Side chain swaps in a minibinder against a KOW domain-containing protein

The target is a eukaryotic KOW domain-containing protein.

Target sequence: MVKVSPIVSSSRRKSRAAHFKAPSDQRRVIMSAPLSKELREKYNVRSIPIRKDDEVTIVRGSNKGREGKITSVYRLKYVVHVERVTRDKANGQSVPLGIHPSNVVITKLKLDKDREDILARSKVGRELAANNKVTA

Starting binder: MDLFEEYKELIEEVKEALEEGNIDEVDELMDEAEEIREEYPDDDEDLNFAFSMAAGLVAYYYENYGSEATPDELFDFLEEYLDEQ

Structure prediction before any mutation:
Amino acid sequence: MVKVSPIVSSSRRKSRAAHFKAPSDQRRVIMSAPLSKELREKYNVRSIPIRKDDEVTIVRGSNKGREGKITSVYRLKYVVHVERVTRDKANGQSVPLGIHPSNVVITKLKLDKDREDILARSKVGRELAANNKVTA
Amino acid sequence: MDLFEEYKELIEEVKEALEEGNIDEVDELMDEAEEIREEYPDDDEDLNFAFSMAAGLVAYYYENYGSEATPDELFDFLEEYLDEQ
């Protein structure tokens, strides 16, 4: 029996939850979604923290192919709600369906100054990293 | 080697490529990660979380390049998370 078996596995699940309560910078990172190929080429950035009003296409799951605008971002539950993507409850009530950010692709960005600054910093940082490339 | 172990090794290579400044290698590795993701069910919460975190850490690394911000703790957390799966 290896030491991996101790109660740590149960504690690691709780530690993971406590880690997610870390500063908001770290929590934003875990709510990232990939950009479409067109946007990746335009901005030279692969992914970005998803936000309300981004337009996405669902690319995995039973709702694959559906498009819509992000209406809500739930960082604690690690899901987003996409416009018009709902399910019907037994009582006939229509409720938003939670979609994981890894199952969507951003096709149009909500742009404002903060978003443009993030994209610019990422592009510059990528260029600087390439200039400092370590040659083995 | 199962898919989680393959994904874990891939993320370790991503971290090394990031630290070396090899941006083309990072892109190739993340493309491979996306291919691995396609082999898993869409409702695997653990992989969904791991994929988004890896993608976000790459973005965060470049956004904060040259500043005091460092993703090392988050990469360590991701690697430990994958080890537990």

All structures and binding changes here come from computational prediction, not from measurement.

A59F, compared with the starting binder, is predicted to enhance affinity. The alanine in helix 3 only grazes the target's S47 and S122, whereas phenylalanine reaches target V45, I48, P49, I118 and S122. The ring probably fills a mostly hydrophobic pocket that a methyl group leaves empty. This variant becomes the parent, the best design so far, on which new swaps are made and judged.

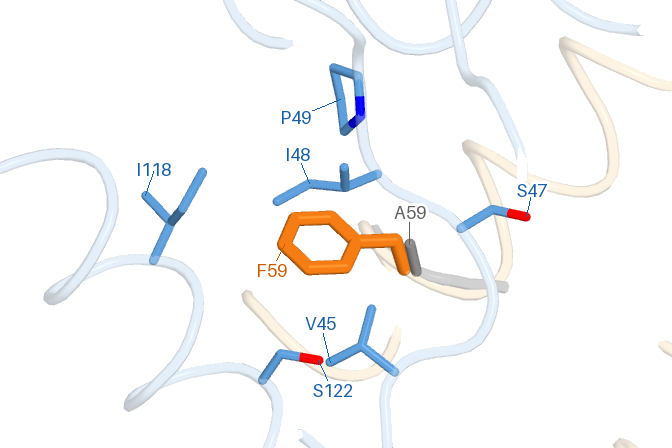
A59F beside target V45, I48, P49 and I118, with the old side chain gray, the new one orange and target residues blue. Dashes in these pictures mark polar contacts in a single prediction; the description keeps to bonds found in a majority of the models.

The M53F+Y81F variant gains affinity in the model. In helix 3, methionine rests against the target's F20 and I30, and phenylalanine keeps both while adding V29. Binder position 81, in helix 4, hardly reaches target R16 with either ring. Fuller nonpolar packing at 53 is the likelier explanation, though neither swap is tested alone. Both join A59F in the parent.

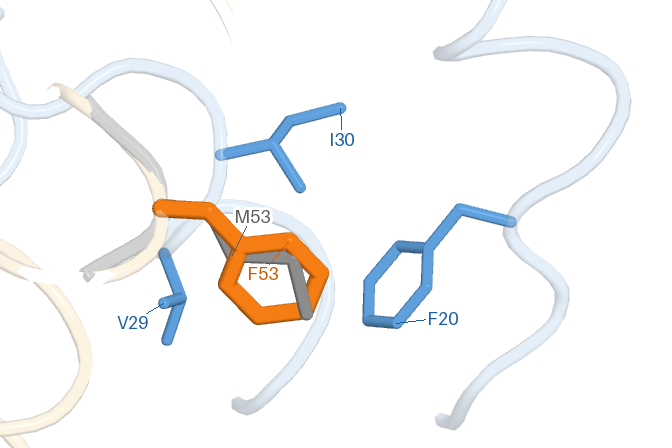
M53F with target F20, V29 and I30.

With N22D+I23V, affinity will probably stay put. The loop aspartate adds a salt bridge to the target's K133, and valine in helix 2 touches target R126 and A130 just as isoleucine does. Elsewhere, one salt bridge forms and another breaks. With no net benefit, neither swap is kept.

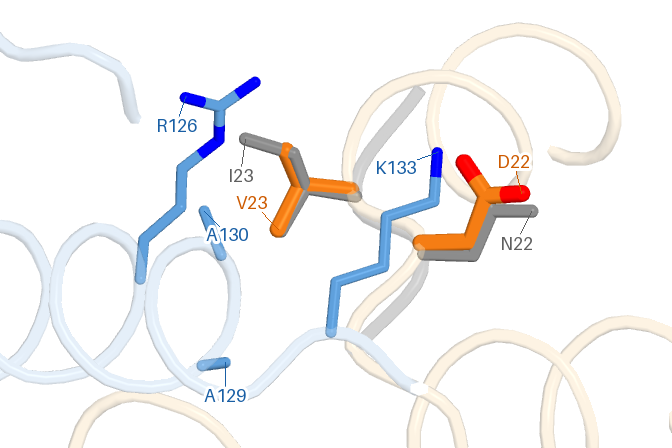
N22D+I23V with target R126, A129, A130 and K133.

E63S is predicted to reduce affinity sharply. This helix 3 glutamate forms salt bridges with the target's R28 and R121 and lies against I118. Serine manages a backbone hydrogen bond with R121 and a contact with S122, but it is short and neutral. Leaving two arginines without their acidic partner is the likely cost, and the parent keeps E63.

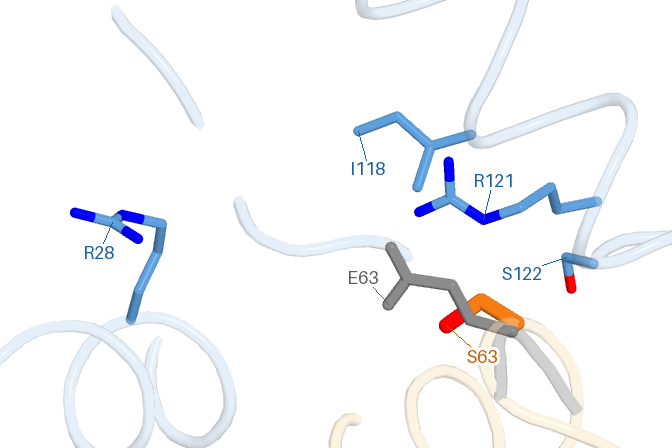
E63S with target R28, I118, R121 and S122.

The F51Y variant loses a great deal of predicted affinity. Either ring, projecting from helix 3, sits against the target's P34 and S102, so the direct contacts don't explain it. Nearby, binder N48 and S52 each lose an interaction with target S102, which hints that the extra hydroxyl disturbs a close fit. F51 stays.

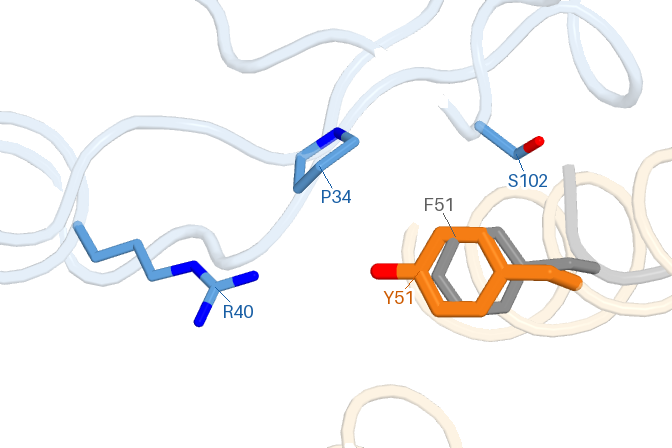
F51Y with target P34, R40 and S102.

With I23V+L74M, affinity is expected to hold steady. Valine again keeps the contacts with target R126 and A130. In helix 4, methionine retains leucine's contacts with target F20 and Q26 and also reaches V29. Both swaps preserve nonpolar character, which may be why they are tolerated, but the parent is unchanged.

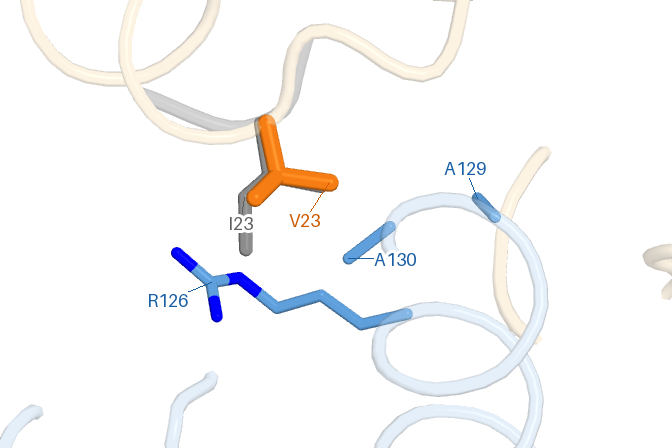
I23V with target R126, A129 and A130.

A55T+Y60L is predicted to reduce affinity. Both sit in helix 3. Alanine scarcely meets the target, while threonine gains a backbone hydrogen bond with target S47. Leucine still touches target Q26 and V29 but cannot make tyrosine's hydrogen bond to Q26. Either that loss or crowding at binder position 55 could be responsible, and the pair is dropped.

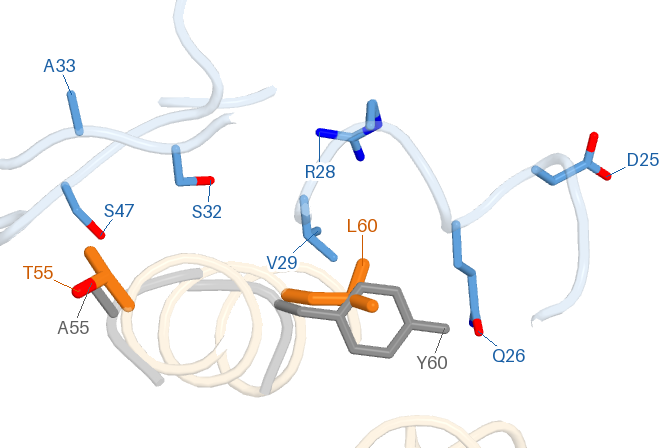
A55T+Y60L with target Q26, V29, S32 and S47.

The I23V+E63S variant loses affinity in the model. Valine holds on to target R126 and A130, while serine again gives up the salt bridges to target R28 and R121. The earlier variants point to E63S as the cause. The drop is smaller than with E63S alone, for reasons the contacts leave unclear, and neither swap is carried forward.

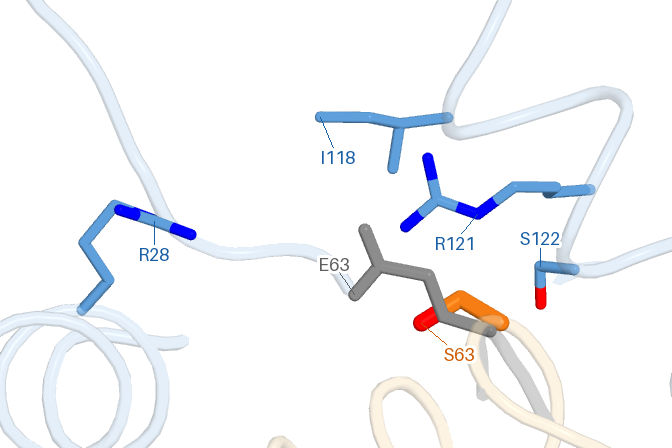
E63S, from the I23V+E63S variant, with target R28, I118, R121 and S122.

With E63Y, affinity will probably fall steeply. Unlike serine, tyrosine preserves the packing against target I118 and R121, and it hydrogen bonds to R121 as well. Both salt bridges still disappear. Since a small and a large neutral residue each fare badly, negative charge seems to be what matters here. The glutamate remains.

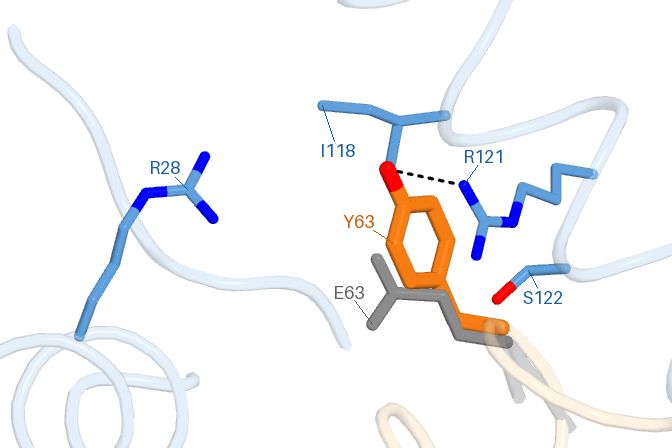
E63Y with target R28, I118, R121 and S122.

F53Y is predicted to weaken binding. Tyrosine keeps target V29 and I30 but trades F20 for Q26, and binder Y60 loses its own hold on Q26. A hydroxyl plausibly suits this greasy patch poorly and shifts the ring away from F20. The parent retains phenylalanine.

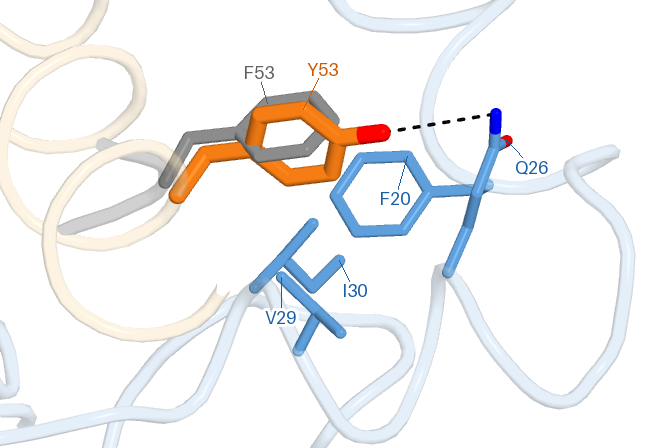
F53Y with target F20, Q26, V29 and I30.

The L74M variant keeps its predicted affinity. Methionine touches the same target residues as leucine, F20 and Q26, so the two similarly sized nonpolar side chains appear interchangeable here. The swap offers no advantage and is not adopted.

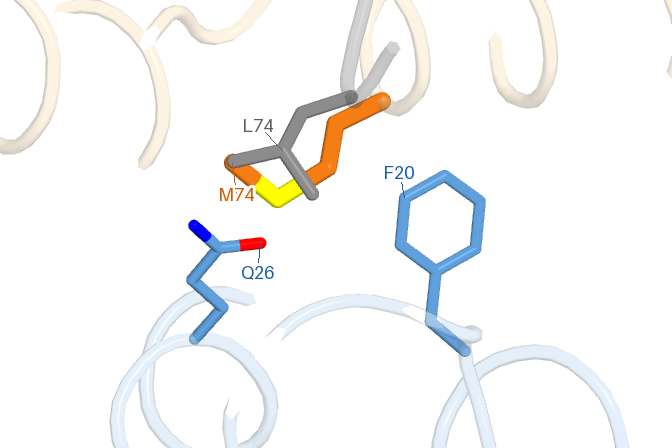
L74M with target F20 and Q26.

With Y62W, affinity will probably decrease. The helix 3 tyrosine lies along a target helix at S122, G125 and R126. Tryptophan keeps S122 and R126 but exchanges G125 for A129. Glycine lets a ring approach the backbone closely, and the bulkier indole may sit less snugly there. Y62 is kept.

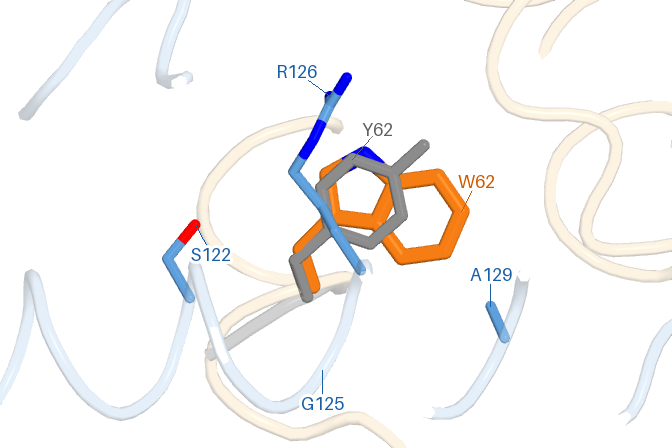
Y62W with target S122, G125, R126 and A129.

E34Y+F53Y is predicted to reduce affinity substantially. The helix 2 glutamate forms salt bridges with the target's R40 and R46, which tyrosine replaces with a contact to P34 and a hydrogen bond to S47. Binder Y53 once more lets go of target F20. The drop exceeds that of F53Y alone, suggesting that the lost charge adds to the damage, although E34Y is not tested by itself. Both are discarded.

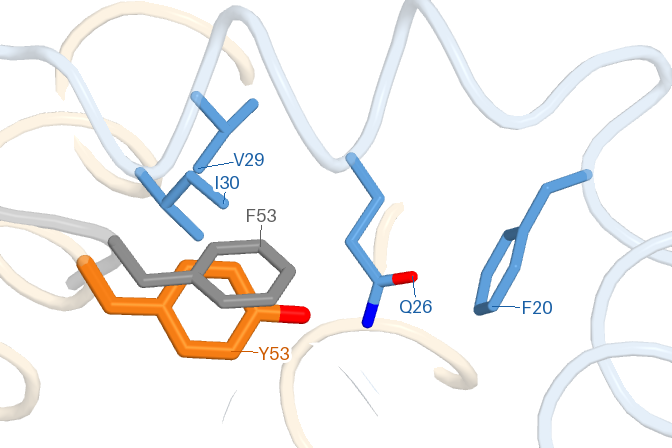
F53Y, from the E34Y+F53Y variant, with target F20, Q26, V29 and I30.

The F49D+L74Y variant loses much of its modelled affinity. F49, in helix 3, is nestled against the target's R16, I30 and Y78. Aspartate gives up that packing for a salt bridge to R16 and a hydrogen bond to H100. Meanwhile, tyrosine at binder position 74 leaves target F20 and touches Q26, V29 and I30. The new polar bonds apparently cannot repay the lost hydrophobic contacts, but the blame can't be divided between the swaps. The parent stands.

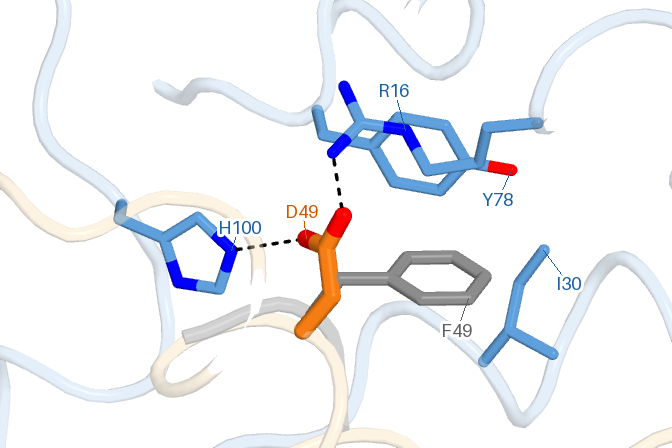
F49D with target R16, I30, Y78 and H100.

With E34D+E63Y, affinity is expected to decrease sharply. The shorter aspartate still pairs with target R46 but no longer with R40, and tyrosine again forfeits the salt bridges to target R28 and R121. E63Y alone already produces a large predicted loss, so this says little about E34D. Neither is kept.

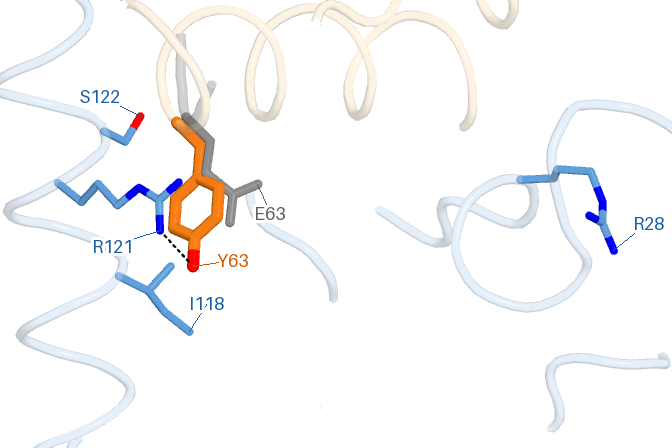
E63Y, from the E34D+E63Y variant, with target R28, I118, R121 and S122.

P41L is predicted to lower affinity. This residue lies in the loop between helices 2 and 3, and it only brushes the target's R60 as either proline or leucine. Its binder neighbor D42, however, loses its packing on target R60 and G61 and a backbone hydrogen bond to N103, while gaining one to R60. Proline's rigidity may hold the loop in a useful shape, and it stays.

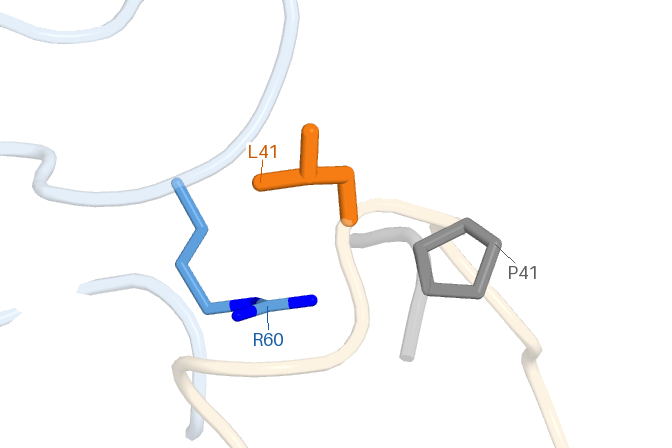
P41L with target R60.

The best design overall is A59F+M53F+Y81F. It is predicted to bind far better than the starting binder, with a confidently modelled interface.

Final sequence: MDLFEEYKELIEEVKEALEEGNIDEVDELMDEAEEIREEYPDDDEDLNFAFSFAAGLVFYYYENYGSEATPDELFDFLEEFLDEQ

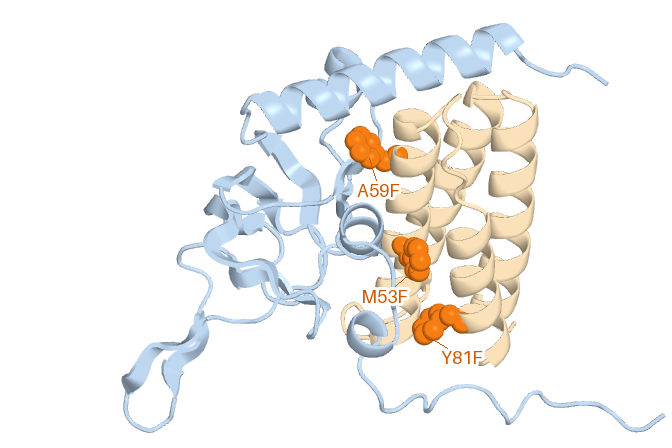
The final complex, with the target pale blue, the binder pale orange and the side chains that differ from the start as orange spheres.

For this target, the predictions favor a hydrophobic face on binder helix 3 with acidic residues around it. The clearest gain comes from phenylalanine at 59, in the pocket around target V45, I48, P49 and I118. Phenylalanine is also preferred to tyrosine at 53, against target F20, V29 and I30, and at 51, against target P34 and S102. At binder position 62, tyrosine does better than tryptophan. F49 and Y60 look worth keeping too, though they are only changed in pairs.

The target's arginines appear to want glutamates that can reach two of them at once. The evidence is strong for binder E63, between R28 and R121, and more tentative for E34, between R40 and R46. Binder position 23 tolerates isoleucine or valine, and 74 leucine or methionine. The predictions argue against neutralizing those glutamates, adding hydroxyls to the rings at 51 and 53, or replacing the loop proline at 41 with leucine.